The binder covers a patch of an Escherichia coli transferase made of short strands, rich in valine and isoleucine, and the loops that join them.

Target: MLKRKIFRLQTRYIIDETAGEVVIGANTRICHGAVIQGPVVIGANCLIGNYAFIRPGTIISNGVKIGFATEIKNAVIEAEATIGPQCFIADSVVANQAYLGAQSTYQ

Starting nanobody: QVQLVESGGGLVQAGGSLRLSCTASGRTDGIKMQAWFRQAPGKEREFLATVSNGGDSTYYMDSVKGRFTISRDKGKNTVYLQMDSLKPEDTAVYYCTAAVFLSVPEVYWGQGTQVTVSS

Here is the predicted structure of the unmutated complex.
Amino acid sequence: MLKRKIFRLQTRYIIDETAGEVVIGANTRICHGAVIQGPVVIGANCLIGNYAFIRPGTIISNGVKIGFATEIKNAVIEAEATIGPQCFIADSVVANQAYLGAQSTYQ
Amino acid sequence: QVQLVESGGGLVQAGGSLRLSCTASGRTDGIKMQAWFRQAPGKEREFLATVSNGGDSTYYMDSVKGRFTISRDKGKNTVYLQMDSLKPEDTAVYYCTAAVFLSVPEVYWGQGTQVTVSS
């Protein structure tokens, strides 16, 4: 009988500043597998979901929640918006407190 | 609080050029990133270009790359959009925006400036 060990995995995410600075506000959580490519500004108290891909030109305001594997580029996400999993948001503005469900495309 | 004022819009013939300006006033020491967006009649606001606080990092929407140039004069708190080889489809209200990060990150928008490109 093989011994079973409990593993503790560390959160890993990528901050790529080769094209520009990434600024991240206080108390924002960046989940495992997220990739953020600057220039990007992310506000305070945000949740950047697992495997989210935040591409250059993106501004994320305070209190925003980004779902699993959502991709965003060239966009302003206004405060308290909630974006579901597997969305694609490009070249646009997502309004304050907006709610976008899973697999939305917004461009 | 930050205020942004765009200027430089107007009427221009296709193939022509315009230079837009966006001057920031108020608590400008927290500006981290500025961008230009535009909104054509009946359409949603769309991204054009962004520039970092230092002016060294720029990024463009593919359809305007090579025709539009964003730049920043930090001493004047002014961001420019040089628009060359203008087309009728560039007709829109042009907005500048600033991401400001002091104690709380905030996004500010200007009032917009109209650009009309005639064929």

Numbering runs sequentially along each chain, without an antibody scheme. Structures and effects on binding alike are a model's predictions, not measurements. Each candidate is compared with the template, the best design so far. Every swap is in the binder.

## Candidate 1: V104N and V107I

Together, V104N and V107I are predicted to make the nanobody bind better. The starting design has no reliable placement, but now CDR3's I107 rests against target I59, S61 and V76, while N104 makes no lasting contact. Isoleucine's extra carbon plausibly suits this largely nonpolar spot, though neither swap is tested alone. Both enter the template.

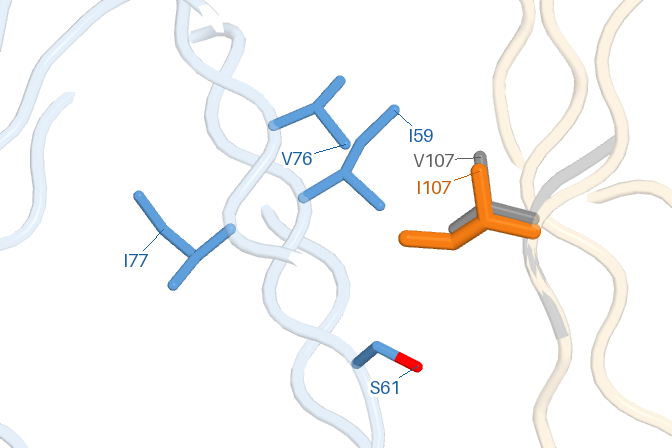
V107I beside target I59, S61 and V76, with the old side chain gray, the new one orange and target residues blue. Dashes in these pictures mark polar contacts in a single prediction; the discussion ignores those that don't recur across predictions.

## Candidate 2: Y59F

The Y59F variant will presumably bind much more weakly than the template. In CDR2, Y59 lies against target P39 and P56; with phenylalanine, the model cannot place the binder reliably. Only a hydroxyl is removed, so it seems to matter here, though the contacts do not show why.

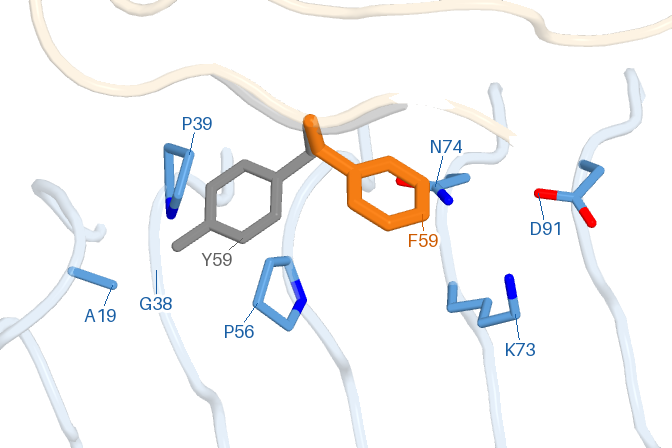
Y59F, overlaid on the earlier pose, near target P39 and P56.

## Candidate 3: T50V and I107V

The predicted outcome for T50V with I107V is a large loss. CDR2's T50 touches target G57, and I107 covers target I59, S61 and V76. With two valines, the docking becomes uncertain. Shortening I107 may cost nonpolar contact, but T50's missing hydroxyl could also be responsible.

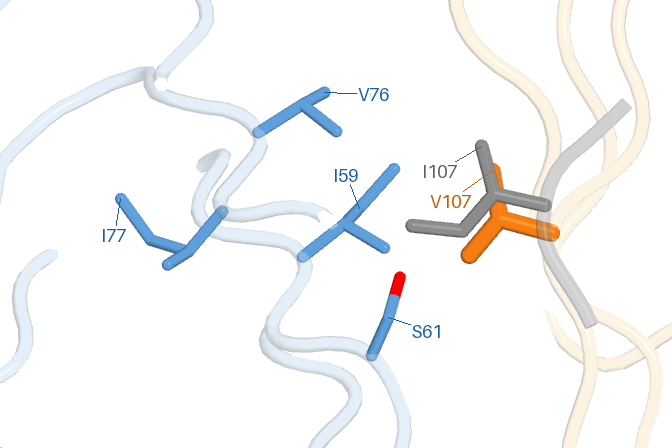
I107V near target I59, S61 and V76.

## Candidate 4: D56G and E106P

With D56G in CDR2 and E106P in CDR3, the binder's modelled hold is weaker. Neither original residue touches the target consistently, so contacts do not explain why the placement turns doubtful. Glycine frees a backbone and proline restricts it, so loop shape may be involved.

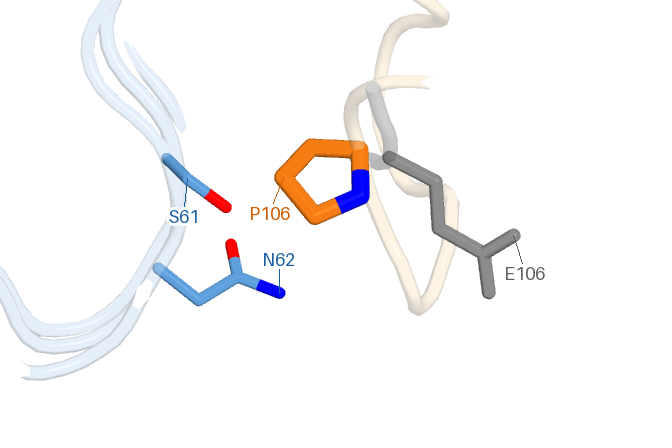
E106P near target S61 and N62.

## Candidate 5: M33V and F101W

M33V and F101W are expected to yield a far looser binder. CDR1's M33 spans target P39, V40, V41, G57 and I59, while CDR3's F101 meets target V23, I24 and G25. The variant finds no convincing position. Valine may reach too little, or tryptophan may need too much room.

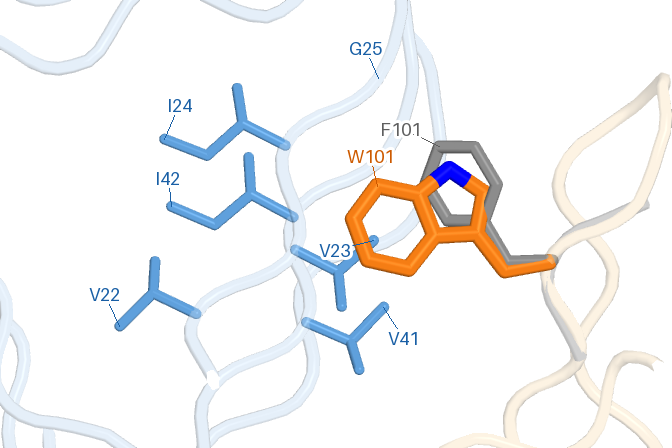
F101W, overlaid on the earlier pose, near target V23, I24 and G25.

## Candidate 6: S57D

Modelling suggests that S57D greatly loosens binding. CDR2's S57 hydrogen-bonds to the backbone of target A19 and touches target P39; with aspartate, no dependable complex emerges. The swap probably disrupts that bond, and its negative charge may sit poorly near target E21.

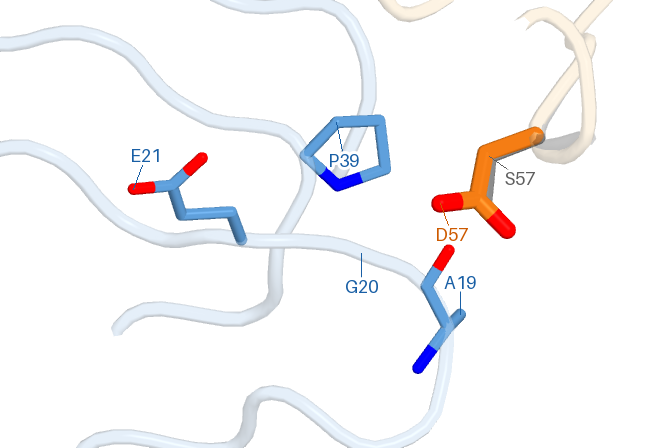
S57D, overlaid on the earlier pose, near target A19, E21 and P39.

## Candidate 7: Y59F and I107L

Y59F with I107L is predicted to make binding much worse. Y59's contacts with target P39 and P56, and I107's with target I59, S61 and V76, give way to an uncertain docking. Y59F is already damaging alone, so we learn little about leucine.

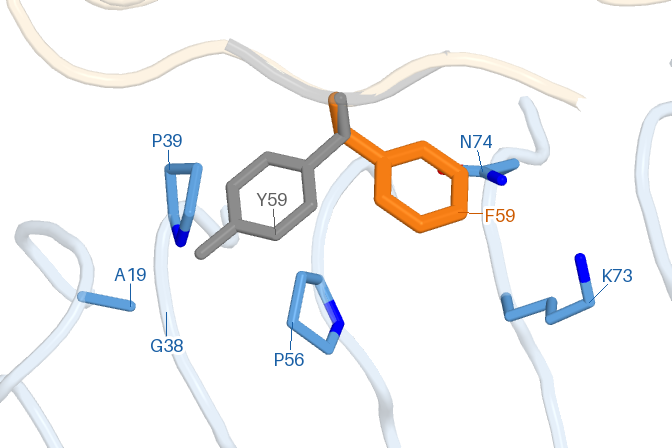
Y59F, overlaid on the earlier pose, near target P39, P56 and N74.

## Candidate 8: S57R and F101S

The S57R and F101S variant will presumably bind far more weakly. Long, charged arginine replaces the serine bonded to target A19, and a small polar group replaces the ring against target V23, I24 and G25. Either could explain why the binder no longer settles.

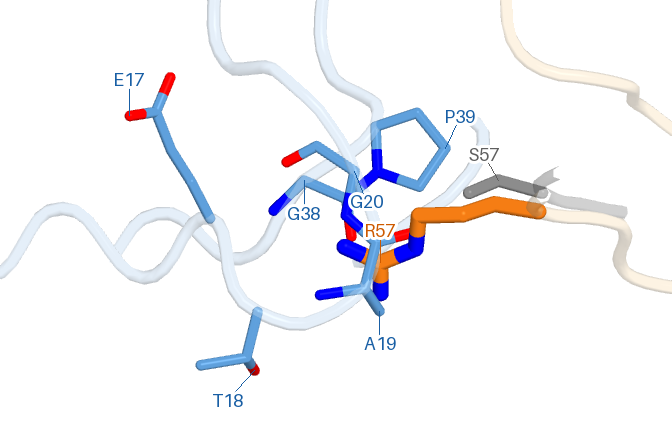
S57R, overlaid on the earlier pose, near target A19 and P39.

## Candidate 9: Y59L

For Y59L, the computed outcome is a loss. Tyrosine's fit against target P39 and P56 gives way to an unreliable placement. Leucine fares less badly than phenylalanine, but simply being hydrophobic appears insufficient here.

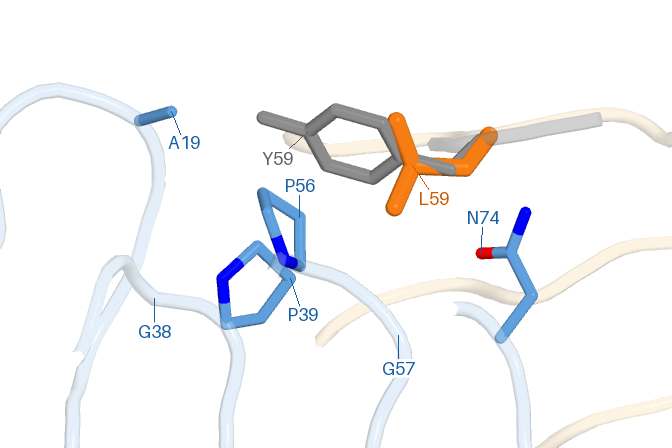
Y59L near target P39 and P56.

## Candidate 10: Y59L and A99F

With Y59L and A99F, the predicted hold is much weaker. Besides Y59's proline contacts, this disturbs CDR3's A99, tucked against target V41 and I59, and the docking is unresolved. The setback exceeds that of Y59L alone, suggesting that a ring crowds the alanine's space.

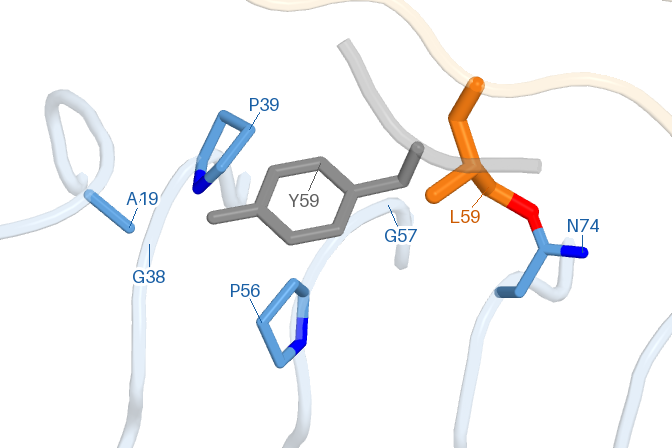
Y59L near target P39, P56 and G57.

## Candidate 11: K32Y and S57V

K32Y and S57V should yield a much looser binder, according to the model. CDR1's K32 leans on target V23, while S57 bonds to target A19 and touches target P39. The variant lacks a trustworthy placement. Losing either lysine's charge or serine's hydroxyl could contribute.

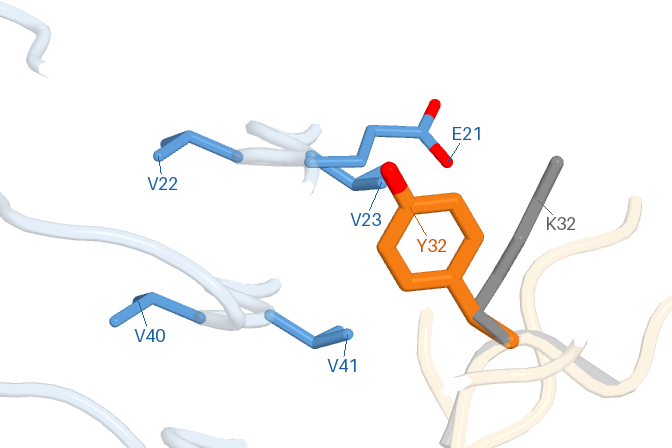
K32Y, overlaid on the earlier pose, near target E21 and V23.

## Candidate 12: M33Y and Y59L

Modelling suggests that M33Y with Y59L sharply loosens binding. M33 and Y59 both touch target P39, and without them no clear docking emerges. This again exceeds the cost of Y59L alone, so a rigid ring probably fits less well than flexible methionine along target P39, V40 and V41.

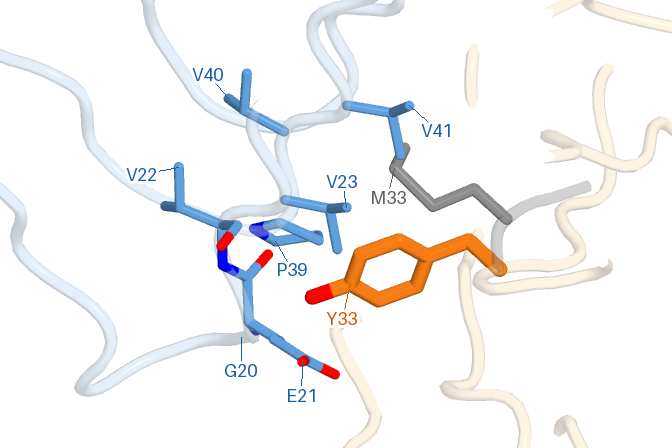
M33Y near target P39, V40 and V41.

## Candidate 13: G54N and Y59R

G54N and Y59R, both in CDR2, are predicted to make binding much better. R59 gives up tyrosine's contact with target P39, keeps target P56 and hydrogen-bonds to target N74. Binder position 54 has no lasting contact before or after. Elsewhere, K32 gains a salt bridge to target E21, while M33 loses target V41 and T50 loses target G57.

The new polar links may outweigh the lost packing, although the two swaps cannot be separated. Both join the template.

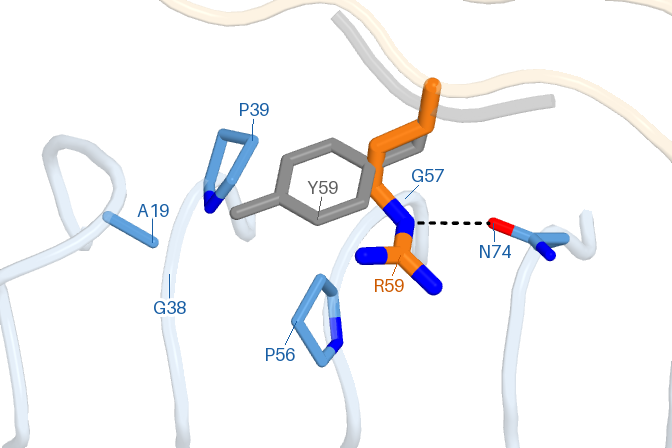
Y59R near target P39, P56 and N74.

## Candidate 14: P105L

The P105L variant will presumably bind much more strongly. CDR3's P105 touches target G43 and makes a backbone hydrogen bond to target N62. Leucine keeps both and reaches target V41, which M33 also regains. The longer nonpolar side chain seems to fit this strand well. This swap joins the template.

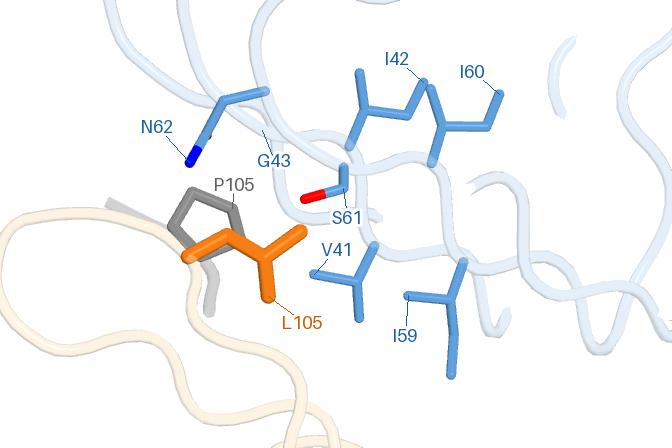
P105L near target V41, G43 and N62.

## Candidate 15: R59W and A99M

The predicted outcome for R59W with A99M is a large loss, and the placement becomes uncertain. Tryptophan may not reproduce R59's contact with target P56 and bond to target N74. Methionine, like phenylalanine earlier, may overfill A99's space against target V41 and I59.

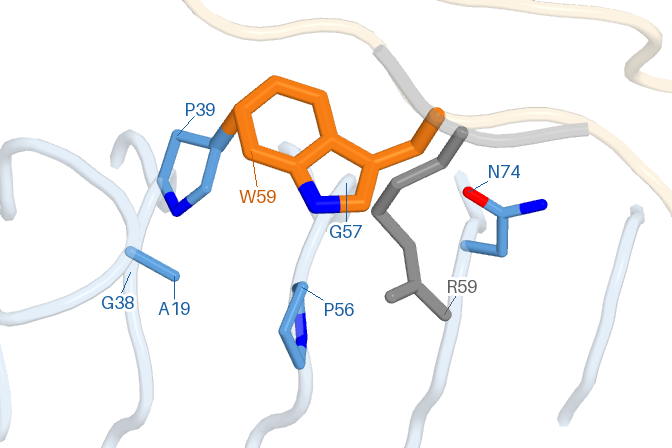
R59W near target P56 and N74.

## Candidate 16: L105E and I107M

With L105E and I107M, the modelled hold is far weaker, and the binder has no assured position. Glutamate brings charge to where leucine meets target V41 and G43, which is probably unfavorable. Methionine may also fit target I59, S61 and V76 less snugly than isoleucine.

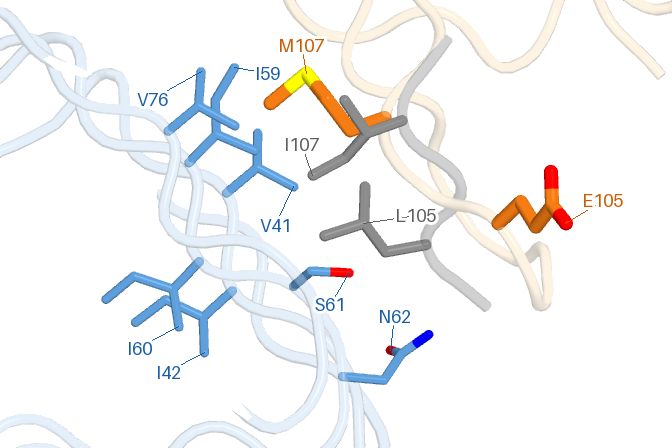
L105E and I107M, overlaid on the earlier pose, near target V41, I59, S61 and V76.

## Candidate 17: R59P and F101Y

R59P and F101Y yield a binder predicted to be about equivalent to the template. P59 keeps target P56 but loses the bond to target N74; Y101 keeps target V23 and G25 but loses I24. K32's salt bridge disappears, and S57 trades its earlier bond for packing and a backbone-to-backbone bond with target A19.

These changes may offset one another, so neither the N74 bond nor the salt bridge looks indispensable. The template stays.

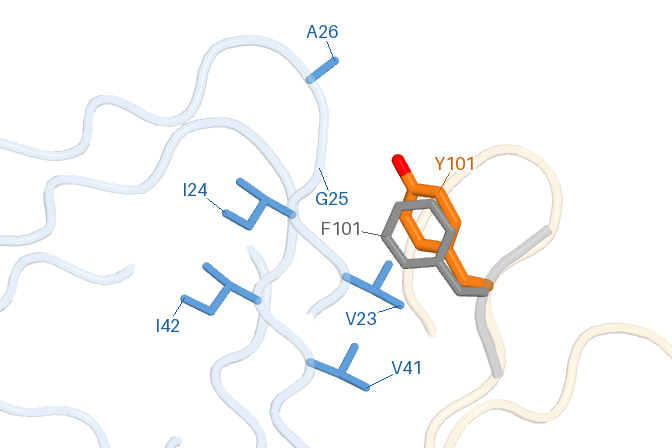
F101Y near target V23, I24 and G25.

## Candidate 18: S57V and L105F

The modelled complex suggests that S57V with L105F loosens binding. V57 touches target A19 and P39 but loses serine's hydrogen bond. F105 keeps leucine's contacts and adds packing against target I60, S61 and N62. Meanwhile, K32 loses its salt bridge and F101 loses target I24. Broader contact apparently fails to repay these losses, and neither swap is kept.

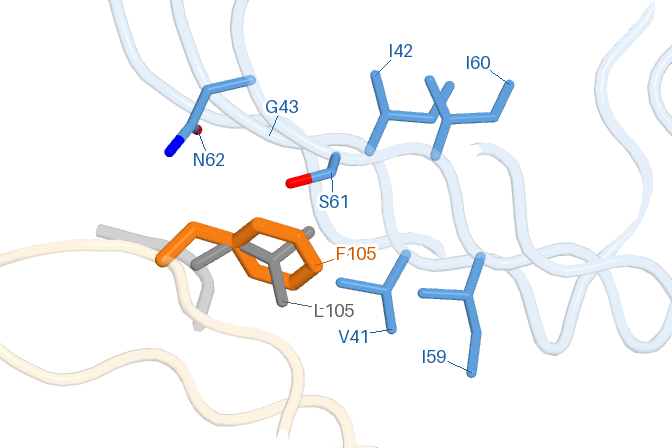
L105F near target V41, I60, S61 and N62.

## What the target wants

The best design is candidate 14, carrying G54N, Y59R, V104N, P105L and V107I. It docks with confidence and is predicted to bind far better than the start.

Final sequence: QVQLVESGGGLVQAGGSLRLSCTASGRTDGIKMQAWFRQAPGKEREFLATVSNNGDSTRYMDSVKGRFTISRDKGKNTVYLQMDSLKPEDTAVYYCTAAVFLSNLEIYWGQGTQVTVSS

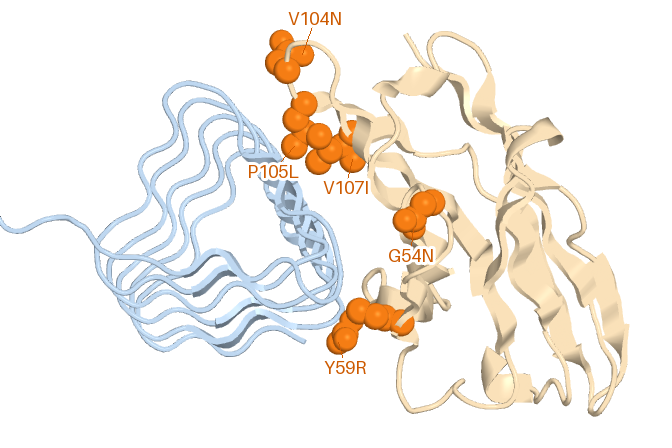
The final complex, with the target pale blue, the binder pale orange and side chains that differ from the start as orange spheres.

The predictions favor well-fitted nonpolar side chains over the target's strands. On the binder, that means flexible M33 and small A99 against target V41 and I59, aromatic F101 by target V23, L105 on target V41, and I107 on target I59 and V76. Framework residues F37, R45, F47 and W109, never varied, extend the interface across target N74, V76, E78 and D91 to V93.

At the target's loops, the predictions favor binder S57 bonded to target A19, K32 paired with target E21, and R59 reaching target N74, although proline at binder position 59 is tolerated alongside F101Y.

They argue against bulk at binder position 99, tyrosine at 33, aspartate at 57, and phenylalanine or leucine at 59. Charge at 105 is also suspect, though it is tested only in a pair.